Target: Helix-turn-helix XRE-family like protein (the sequence may be one domain of it): MNKRKSCVTYLYQDSLARRMKELGVSRSELATMTGLSPCTILTACNGRPVSVRTIAKILEHLQVDPSEEDDYWGIDPV
Starting nanobody, numbered sequentially along the chain: DVQLVESGGGLVQPGGSLRLSCAASESIFIFFSMAWYRQGPGEQRELVAVIKHDGSTKYADSVKGRFTISRDNAKNMVYLLMSNLRPEDTAVYYCNRKLWEPWGQGTQVTVSS

Structure prediction before any mutation:
């Protein structure tokens, strides 16, 4: 039986880009900080689907306040 | 701690309408996106509709054009207006903040001809 996801999760490109600029963190540095592959970082930065775990790692290392996390990522039904 | 209480479910005929309500203790501030999920018999829970903090909405293809999610932040309420209901919409409906746990008890919707 082929189970499909009911949703996709992703980071908002504008919010992510703004935060990285504020901290002076490049995509390469973000990959190093999070331990995520460069491919995963590229996917995330381009607003393409990534896991909630990936989102959490990125927001944690960008020191996003928990009260503001909703401005950074979204969930869409499929 | 946030508590979410779903209500408004019931038995309806195909083509009928229901409005589900979700009362939240404090989780429906302008900072949070809210969503409705459903779980049919023997099925996995699926995301049906999202209302984001900026008021924008998204719907699963299976309900698009028939369901409307809305919120009243002053009353800490989220709603799901379901129109043109089909037997396939039979499920327990849950509201929640994105992928937050724990889940509430849900509200049963049964569409039967």
């Amino acid at each position: 039986m082929n189970k499909r996801k009911s949703c996709v999760t992703y980071l908002y490109q504008d919010s992510l880009a703004r935060r990285m600029k504020e901290l002076g963190v490049s995509r390469s540095e973000l990959a190093t900080m999070t331990g995520l592959s460069p491919c995963t970082i590229l996917t995330a930065c381009n607003g393409r689907p990534v896991s909630v775990r990936t989102i959490a790692k990125i927001l944690e290392h960008l020191q996003v306040d928990p009260s503001e996390e909703d401005d950074y990522w979204g969930i869409d039904p499929v | 701690d946030v508590q979410l209480v779903e209500s408004g479910g019931g038995l309806v005929q195909p083509g009928g309408s229901l409005r589900l309500s979700c009362a939240a203790s404090e989780s429906i501030f302008i900072f949070f996106s809210m969503a409705w999920y459903r779980q049919g018999p023997g099925e996995q829970r699926e995301l049906v509709a999202v209302i984001k903090h900026d008021g924008s909405t998204k719907y699963a293809d299976s309900v698009k054009g028939r369901f409307t999610i809305s919120r009243d932040n002053a009353k800490n309420m989220v709603y799901l207006l379901m129109s043109n209901l089909r037997p396939e919409d039979t499920a327990v409906y849950y509201c929640n903040r994105k992928l937050w746990e724990p889940w509430g008890q849900g509200t049963q919707v049964t569409v039967s001809s």

The structures and binding effects described here were all computed rather than measured, and experiments might show something different.

Step 1

Given p.Ser33Pro/p.Lys52Ile/p.His53Phe/p.Leu99Phe, the variant was expected to fall far short of the parent sequence, here the starting nanobody, in binding the target. In that parent, Ser33 in CDR1 hydrogen-bonded to target Asp70 through both its backbone and its side chain. In CDR2, Lys52 hydrogen-bonded to target Tyr10 and formed a salt bridge with Asp76, while His53 hydrogen-bonded to Asp71. Leu99 in CDR3 packed against Ile75. The model found no reliable placement for the variant. A likely reason is that proline, isoleucine and phenylalanine have no side-chain group to replace the lost polar and charged contacts. The starting nanobody remained the parent.

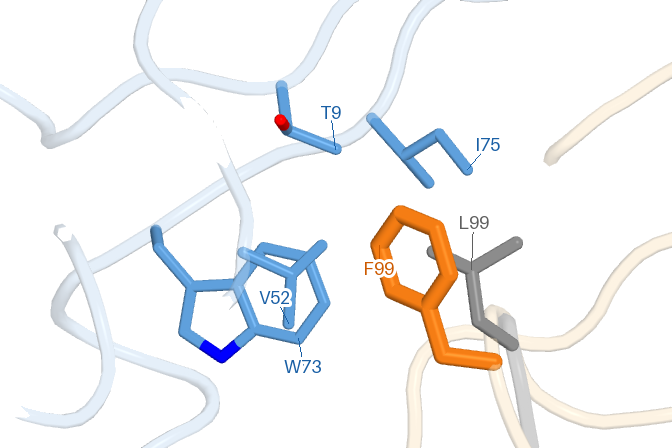
Close-up of p.Leu99Phe, with the variant laid onto the earlier pose: old side chain gray, new one orange, and target residues Thr9, Val52, Trp73 and Ile75 blue. Here and below, any dashes link polar atoms that lie close in one sampled model; only those that persist from model to model count as bonds in the text.

Step 2

Our calculations indicated that p.Ile30Ser/p.His53Arg/p.Lys98Ile disfavored complex formation with the target. Ile30 in CDR1 had made no lasting contact. His53 in CDR2 had hydrogen-bonded to target Asp71. Lys98 in CDR3 had done more: a salt bridge with Asp70, a side-chain hydrogen bond to the backbone of Trp73, and packing on Trp73 and Ile75. No dependable pose emerged for the variant. The loss of positive charge at position 98, opposite an aspartate, probably contributed, although the three mutations were not separated. None was kept.

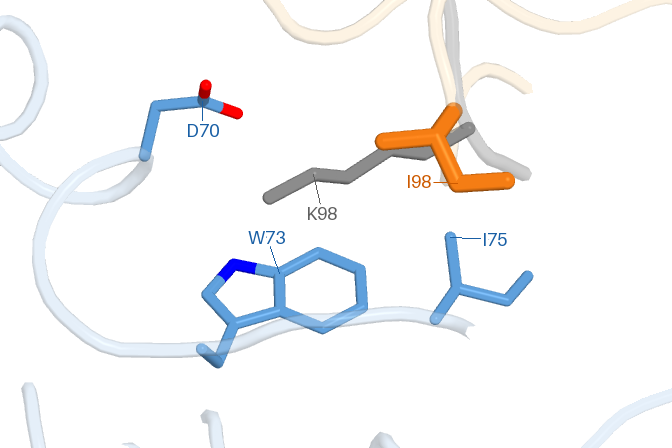
Close-up of p.Lys98Ile, with the variant laid onto the earlier pose, showing target residues Asp70, Trp73 and Ile75.

Step 3

Per the model, binding after p.Phe31Tyr/p.Phe32Met/p.Lys52Asp/p.His53Gln, relative to the parent sequence, moved downward. Phe31 and Phe32 in CDR1 had only grazed target Asp70. In CDR2, Lys52 had been bonded to Tyr10 and Asp76, and His53 to Asp71. The variant could not be placed with confidence. Aspartate at position 52 carries the same negative charge as target Asp76, so repulsion there is a plausible cause. The starting nanobody was still the parent.

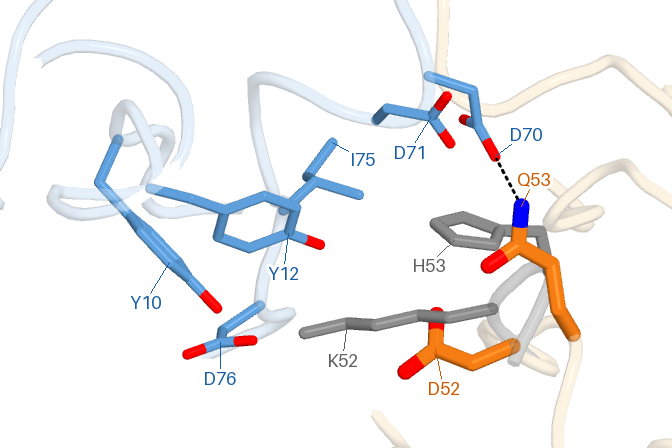
Close-up of p.Lys52Asp and p.His53Gln, with target residues including Tyr10, Asp71 and Asp76.

Step 4

Given p.Phe32Lys/p.Lys52Arg/p.Lys98Asn/p.Trp100Arg, the variant was expected to surpass the parent sequence in binding the target. The pose shifted. In CDR1, Phe32 had only grazed target Asp70; Lys32 packed on it and formed a salt bridge with Asp71. In CDR2, Arg52 kept the salt bridge with Asp76 but not the hydrogen bond to Tyr10. In CDR3, Asn98 hydrogen-bonded to Asp70, packed on Asp70 and Trp73, and kept a side-chain hydrogen bond to the Trp73 backbone, giving up the Lys98 salt bridge and the Ile75 packing. Trp100 had made no lasting contact, whereas Arg100 formed a salt bridge with Asp70.

Elsewhere, Arg97 gained a salt bridge with Asp70, Ser33 exchanged its Asp70 hydrogen bonds for one to Tyr12, and Lys58 lost its salt bridge with Asp76. The new positive charges at positions 32 and 100, facing acidic residues, may account for much of the gain. All the mutations were carried forward, and this variant became the parent sequence.

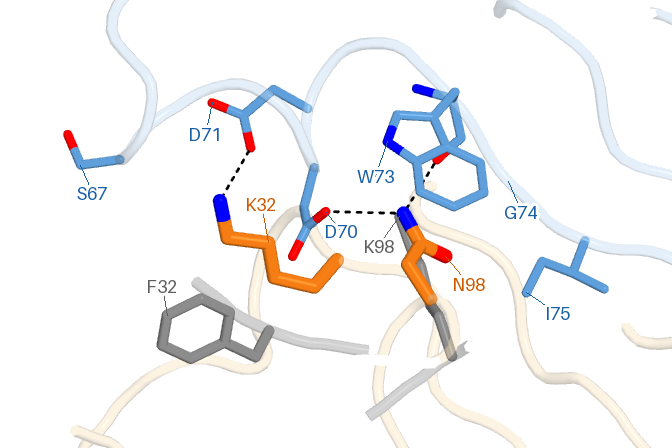
Close-up of p.Phe32Lys and p.Lys98Asn, with target residues including Asp70, Asp71 and Trp73.

Step 5

Our calculations indicated that p.His53Phe/p.Lys58Val/p.Arg100Asn disfavored complex formation with the target. In CDR2, His53 had no lasting contact in the new parent, and Phe53 packed on target Tyr12. Lys58, also in CDR2, had packed on Asp76 and Pro77; Val58 kept only Pro77. In CDR3, Asn100 replaced the Arg100 salt bridge with a hydrogen bond to Asp70. The loss of positive charge at positions 58 and 100, both near aspartates, probably outweighed the added aromatic contact. The parent was unchanged.

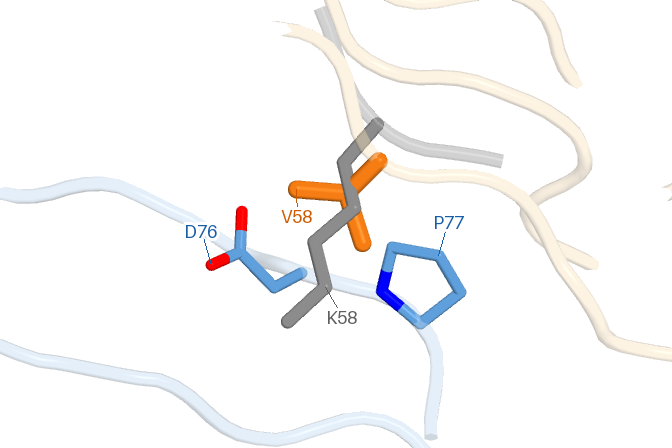
Close-up of p.Lys58Val, with target residues Asp76 and Pro77.

Step 6

Per the model, binding after p.Val50Phe/p.Asn98His/p.Arg100Tyr, relative to the parent sequence, moved sharply downward. Val50 in CDR2 had packed on target Pro77. In CDR3, Asn98 had been bonded to Asp70 and to the Trp73 backbone, and Arg100 had formed a salt bridge with Asp70. No trustworthy pose was obtained. Tyrosine cannot supply the charge that arginine offered Asp70, which may be part of the reason. The mutations were dropped.

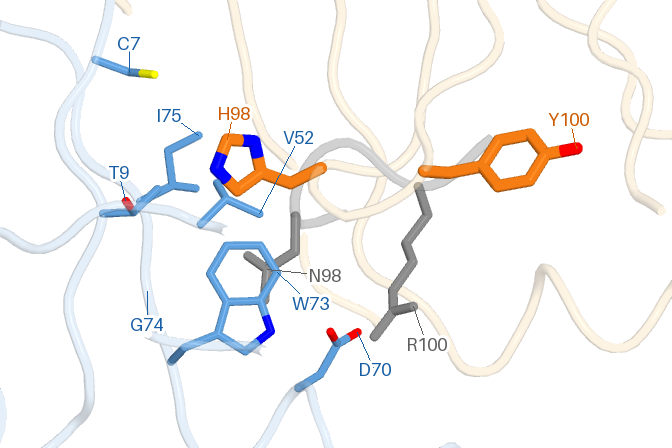
Close-up of p.Asn98His and p.Arg100Tyr, with target residues including Asp70, Trp73 and Ile75.

Step 7

Given p.Lys32Phe/p.His53Arg/p.Asn98Gly/p.Arg100Pro, the variant was expected to fall far short of the parent sequence in binding the target. Lys32 in CDR1 had packed on target Asp70 and paired with Asp71. In CDR3, Asn98 had held Asp70 and the Trp73 backbone, and Arg100 had paired with Asp70. His53 in CDR2 had touched nothing consistently. The model could not position the variant reliably. Positions 32 and 100 both lost their positive charge, and Arg53 evidently did not compensate. The step 4 variant remained the parent.

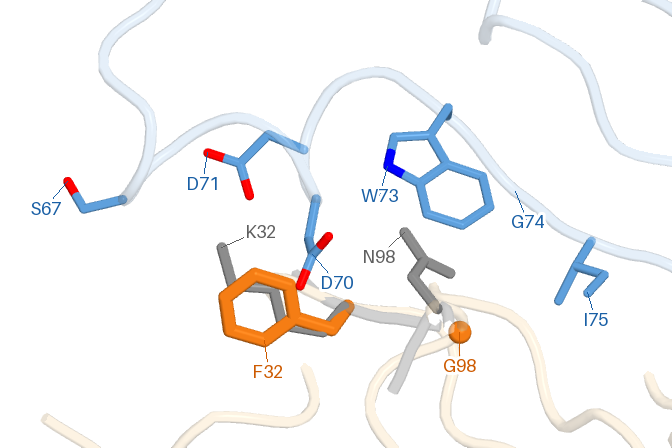
Close-up of p.Lys32Phe and p.Asn98Gly, with target residues including Asp70, Asp71 and Trp73.

Step 8

Our calculations indicated that p.Phe31Met/p.His53Ser/p.Lys58Tyr/p.Tyr59Lys strongly disfavored complex formation with the target. Phe31 in CDR1 and His53 in CDR2 had no lasting contacts to lose. Also in CDR2, Lys58 had packed on target Asp76 and Pro77, and Tyr59 had lightly touched Pro77. The variant gave no convincing pose. Losing the lysine charge beside Asp76 may have hurt, but the earlier contacts do not fully explain so large a drop. Nothing was carried forward.

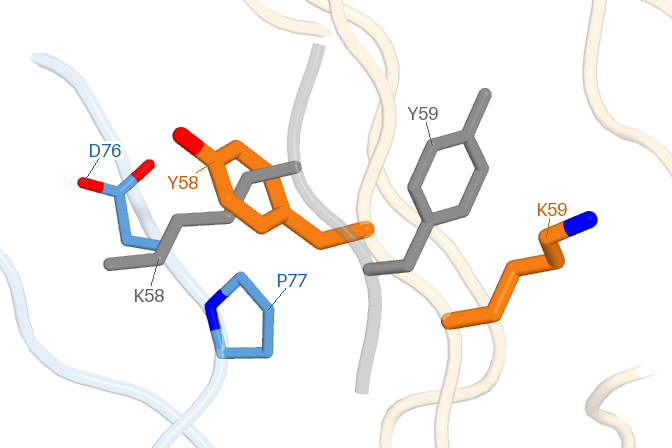
Close-up of p.Lys58Tyr and p.Tyr59Lys, with target residues Asp76 and Pro77.

Step 9

Per the model, binding after p.Ser33Gly/p.Asn98Leu/p.Arg100Glu, relative to the parent sequence, moved downward. In CDR1, Ser33 had hydrogen-bonded to target Tyr12; Gly33 merely brushed Asp70. In CDR3, Leu98 packed on Trp73 and Ile75 but lost the hydrogen bonds that Asn98 had made to Asp70 and the Trp73 backbone. Glu100 had no lasting contact where Arg100 had paired with Asp70. Arg52 gained a hydrogen bond to Tyr10. The likeliest penalty was the reversed charge at position 100, since glutamate and Asp70 are both negative. The parent stayed in place.

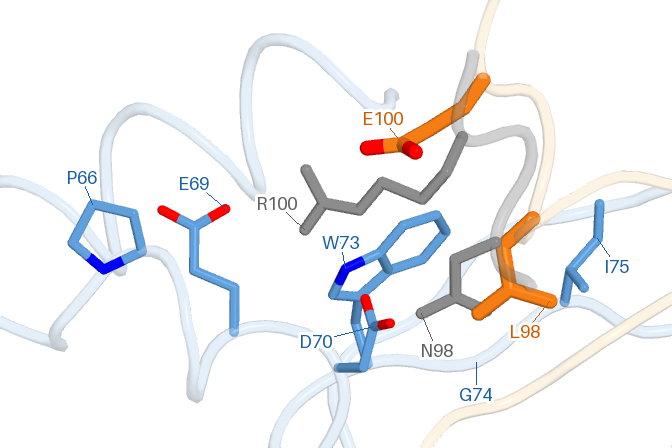
Close-up of p.Asn98Leu and p.Arg100Glu, with target residues including Asp70, Trp73 and Ile75.

Step 10

Given p.Ser33Thr/p.Arg97Asn/p.Leu99Ala, the variant was expected to fall short of the parent sequence in binding the target. Thr33 in CDR1 preserved the hydrogen bond to target Tyr12. In CDR3, Arg97 had packed on Asp70 and formed a salt bridge with it, while Asn97 only skimmed it. Ala99 likewise reduced the Leu99 packing on Ile75 to a light touch, and Asn98 no longer packed on Asp70. Loss of the charge at position 97 is a reasonable explanation, though the smaller side chain at 99 may also have mattered. The mutations were not retained.

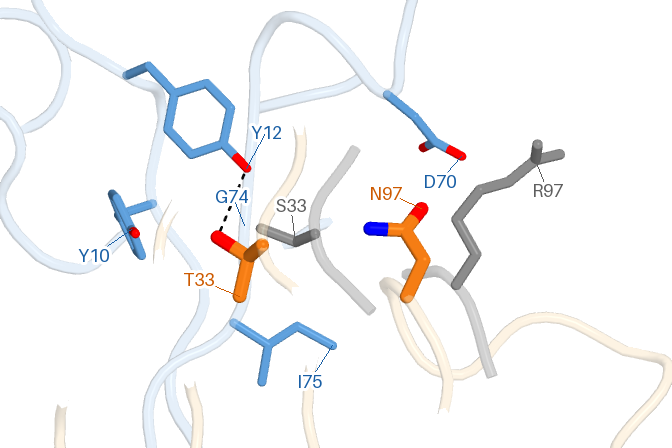
Close-up of p.Ser33Thr and p.Arg97Asn, with target residues including Tyr12, Asp70 and Ile75.

Step 11

Our calculations indicated that p.Phe31Leu/p.Arg52Leu/p.His53Tyr/p.Leu99Ala strongly disfavored complex formation with the target. Arg52 in CDR2 had formed a salt bridge with target Asp76, and Leu99 in CDR3 had packed on Ile75. Phe31 in CDR1 and His53 in CDR2 had made no steady contact. No pose could be assigned with confidence. Leucine at position 52 cannot pair with Asp76, which probably contributed. The step 4 variant was again left as the parent.

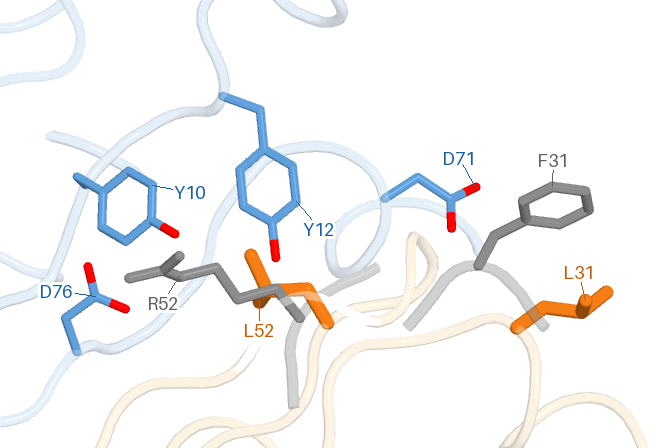
Close-up of p.Phe31Leu and p.Arg52Leu, with the variant laid onto the earlier pose, showing target residues Tyr10, Tyr12, Asp71 and Asp76.

Step 12

Per the model, binding after p.Phe29Ser/p.Ile30Ser/p.Leu99Ser, relative to the parent sequence, moved upward. Positions 29 and 30 in CDR1 had no lasting contact before or after the change. In CDR3, Ser99 only lightly touched target Ile75, on which Leu99 had packed. The gains lay at unmutated residues: Lys32 packed on Tyr12 and exchanged its salt bridge with Asp71 for one with Asp14, and Arg52 gained a hydrogen bond to Tyr10. These new polar contacts may have offset the lost packing, but the contacts do not show which serine mattered. All three mutations were adopted into a new parent sequence.

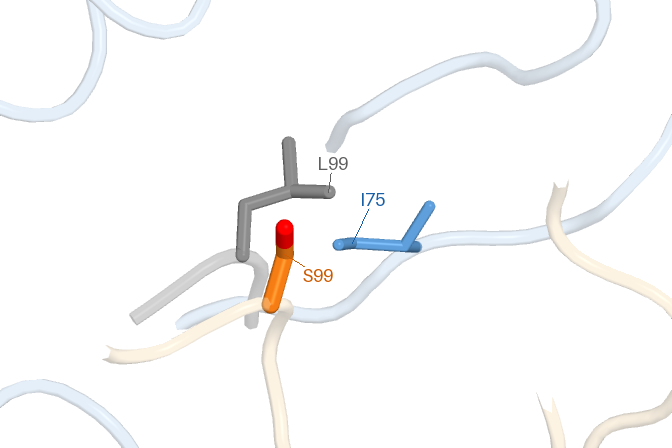
Close-up of p.Leu99Ser, with target residue Ile75.

Step 13

Given p.Ser33Leu/p.Asp54Gly/p.Tyr59Gln, the variant was expected to surpass the parent sequence in binding the target. In CDR1, Leu33 packed on target Gly74 and Ile75, replacing the Ser33 hydrogen bond to Tyr12. In CDR2, position 54 had no lasting contact before or after, and Gln59 touched Pro77 as lightly as Tyr59 had. Val50 newly packed on Ile75. Framework residue Asp61 packed on Val78 and formed a backbone-to-backbone hydrogen bond with it. Asn98 lost its hydrogen bond to Asp70. Nonpolar leucine suits nonpolar Ile75, a plausible source of the gain, though the mutations were not tested apart. All three were carried forward, and this variant became the parent.

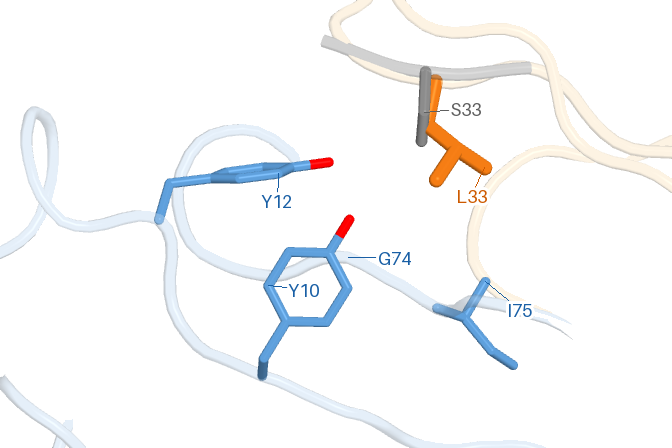
Close-up of p.Ser33Leu, with target residues Tyr10, Tyr12, Gly74 and Ile75.

Step 14

Our calculations indicated that p.His53Ser/p.Gln59Tyr/p.Asn98Gly/p.Arg100Tyr strongly disfavored complex formation with the target. His53 in CDR2 had no steady contact, and Gln59, also in CDR2, only a faint one with target Pro77. In CDR3, Asn98 had packed on Asp70 and Trp73 and hydrogen-bonded to the Trp73 backbone, while Arg100 had packed on Asp70 and formed a salt bridge with it. The variant had no dependable pose. Glycine has no side chain to replace the asparagine contacts, and tyrosine lacks the arginine charge. The parent did not change.

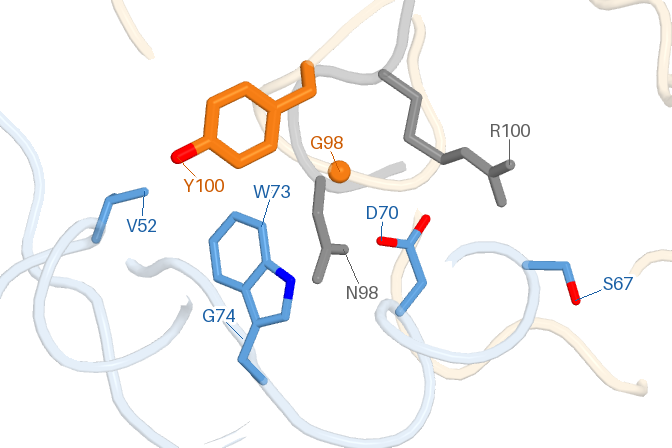
Close-up of p.Asn98Gly and p.Arg100Tyr, with the variant laid onto the earlier pose, showing target residues including Asp70 and Trp73.

Step 15

Per the model, binding after p.Leu33Pro/p.Gln59His/p.Asn98Ser, relative to the parent sequence, moved sharply downward. Leu33 in CDR1 had packed on target Gly74 and Ile75, Gln59 in CDR2 had just touched Pro77, and Asn98 in CDR3 had held Asp70 and Trp73. The model did not settle on a placement. Serine is polar like asparagine but shorter, so it may not have replaced those contacts; how much Pro33 contributed is unclear. The step 13 variant remained the parent.

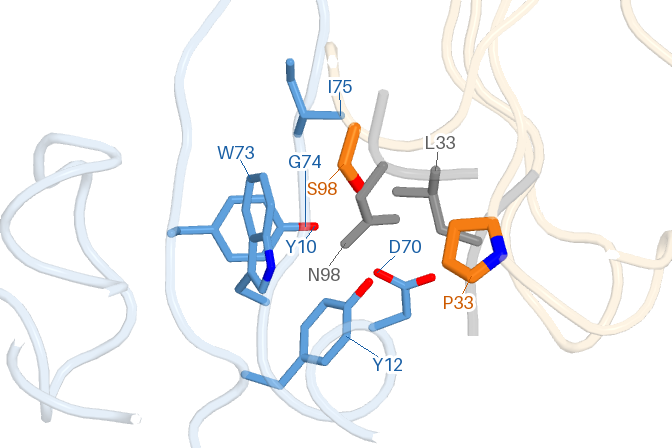
Close-up of p.Leu33Pro and p.Asn98Ser, with target residues including Asp70, Trp73 and Ile75.

Step 16

Given p.Val50Met/p.Gln59Leu/p.Asn98Val, the variant was expected to fall far short of the parent sequence in binding the target. Val50 in CDR2 had packed on target Ile75 and Pro77, and its neighbor in the same loop, Gln59, had made slight contact with Pro77. Asn98 in CDR3 had packed on Asp70 and Trp73 and hydrogen-bonded to the Trp73 backbone. The prediction offered no reliable pose. Valine's side chain cannot form that hydrogen bond, which may explain part of the loss. The mutations were set aside.

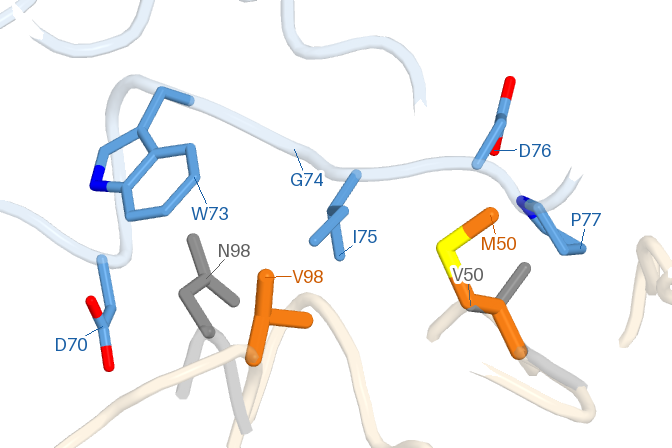
Close-up of p.Val50Met and p.Asn98Val, with the variant laid onto the earlier pose, showing target residues including Trp73, Ile75 and Pro77.

Step 17

Our calculations indicated that p.Lys32Leu/p.Arg97Tyr/p.Asn98Gln strongly disfavored complex formation with the target. The nanobody adopted a different pose. In CDR1, Lys32 had packed on target Tyr12, paired with Asp14 and hydrogen-bonded to Ser15; Leu32 instead packed on Val52, Ile55, Ala56, Glu69 and Trp73. In CDR3, Arg97 had packed on Asp70 and formed salt bridges with Asp70 and Asp71, but Tyr97 had no steady contact. Gln98 packed on Val52, and the Asn98 contacts with Asp70 and Trp73 were gone. Removing two positive charges probably weakened the hold on the acidic residues. The parent was retained.

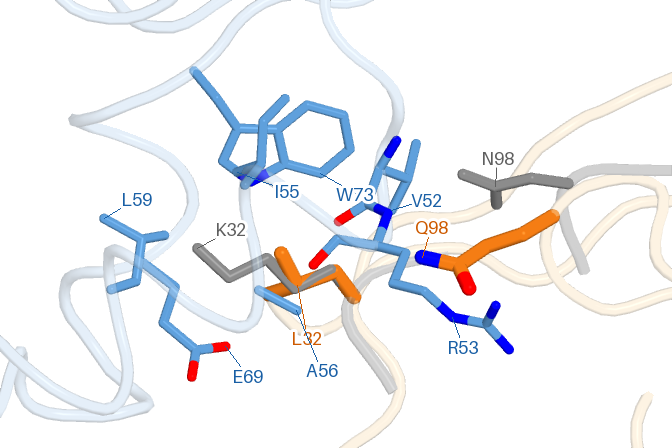
Close-up of p.Lys32Leu and p.Asn98Gln, with the old binder laid onto the new pose, showing target residues including Val52, Ile55 and Trp73.

Step 18

Per the model, binding after p.Lys32Phe/p.Asn98Leu/p.Ser99Gly/p.Arg100Leu, relative to the parent sequence, moved sharply downward. Lys32 in CDR1 had engaged target Tyr12, Asp14 and Ser15. In CDR3, Asn98 had engaged Asp70 and Trp73, Ser99 had grazed Ile75, and Arg100 had paired with Asp70. No pose was found that could be relied on. Nonpolar side chains at 32 and 100 cannot form salt bridges with the target's aspartates, a likely contributor. None of the mutations was kept.

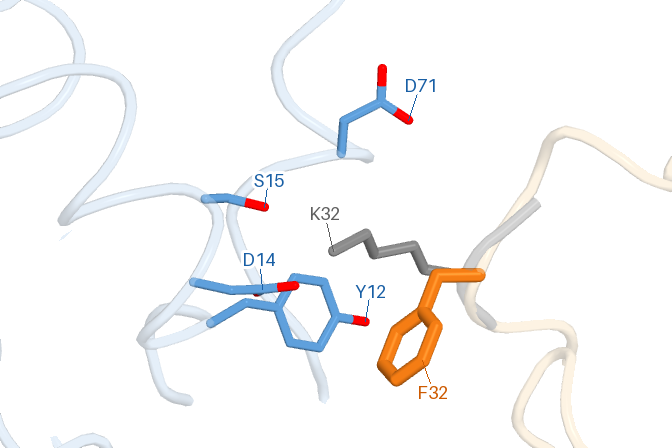
Close-up of p.Lys32Phe, with the variant laid onto the earlier pose, showing target residues Tyr12, Asp14, Ser15 and Asp71.

Step 19

Given p.Leu33Ile/p.Val50Ile/p.Ser99Gly/p.Arg100Tyr, the variant was expected to fall far short of the parent sequence in binding the target. Leu33 in CDR1 had packed on target Gly74 and Ile75, and Val50 in CDR2 on Ile75 and Pro77. In CDR3, Ser99 had barely reached Ile75, and Arg100 had paired with Asp70. The variant's position could not be modelled with confidence. The isoleucines kept a nonpolar character, so the lost charge at position 100 is the more likely problem, though this was not isolated. The step 13 variant stayed the parent.

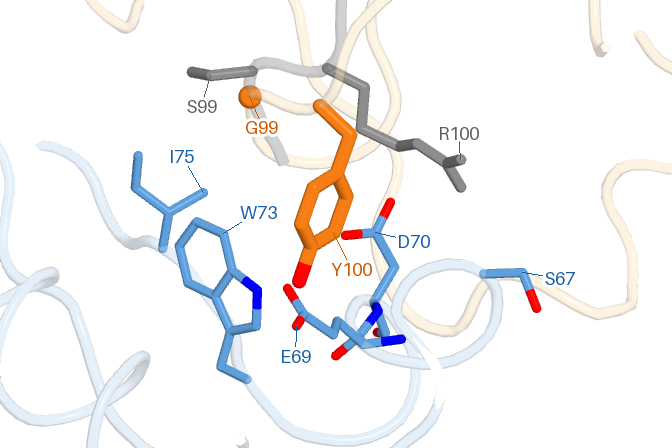
Close-up of p.Ser99Gly and p.Arg100Tyr, with the variant laid onto the earlier pose, showing target residues including Asp70, Trp73 and Ile75.

Final design

The step 13 variant was the best overall, predicted to bind far better than the starting nanobody, with moderate confidence in its modelled interface.

Final nanobody: DVQLVESGGGLVQPGGSLRLSCAASESISSFKLMAWYRQGPGEQRELVAVIRHGGSTKQADSVKGRFTISRDNAKNMVYLLMSNLRPEDTAVYYCNRNSREPWGQGTQVTVSS

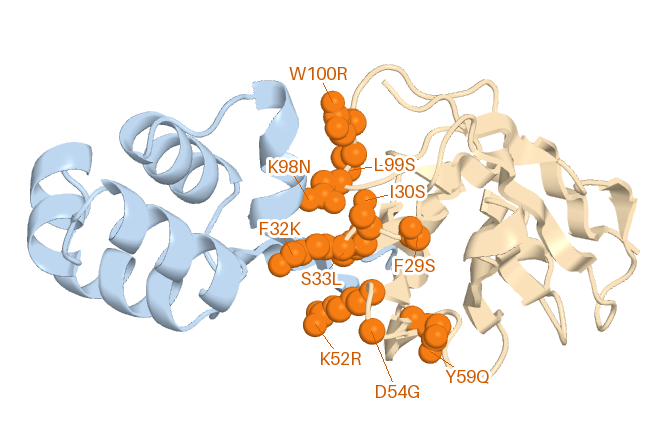
The whole final complex, with the target in pale blue, the binder in pale orange, and the side chains that differ from the start as orange spheres.

What this target wants from a binder

The predictions favored positive side chains facing the target's aspartates. In the final model, Lys32 paired with Asp14, Arg52 and Lys58 with Asp76, Arg97 with Asp70 and Asp71, and Arg100 with Asp70. Every variant that removed a positive charge at 32, 52, 58, 97 or 100 ranked lower, although always alongside other mutations. Acidic residues at 52 or 100 are best avoided.

A second group called for nonpolar side chains. Leu33, Val50 and framework Leu47 packed around Ile75, with Val50 and Leu47 also reaching Pro77. Leu47 was never varied. Proline at 33 appeared only in variants that ranked far worse, and no replacement for Val50 came with a gain, but neither position was tested alone.

At position 98, asparagine suited the site, packing on Asp70 and Trp73 and hydrogen-bonding to the Trp73 backbone. Its replacements, whether nonpolar, polar or glycine, all came in variants that ranked lower, so it is best kept. Position 99 was less clear: serine came with a gain despite weaker packing, whereas alanine and glycine came with losses. No change at position 53 accompanied an improvement, even after His53 had lost its contact, so there is little support for altering it.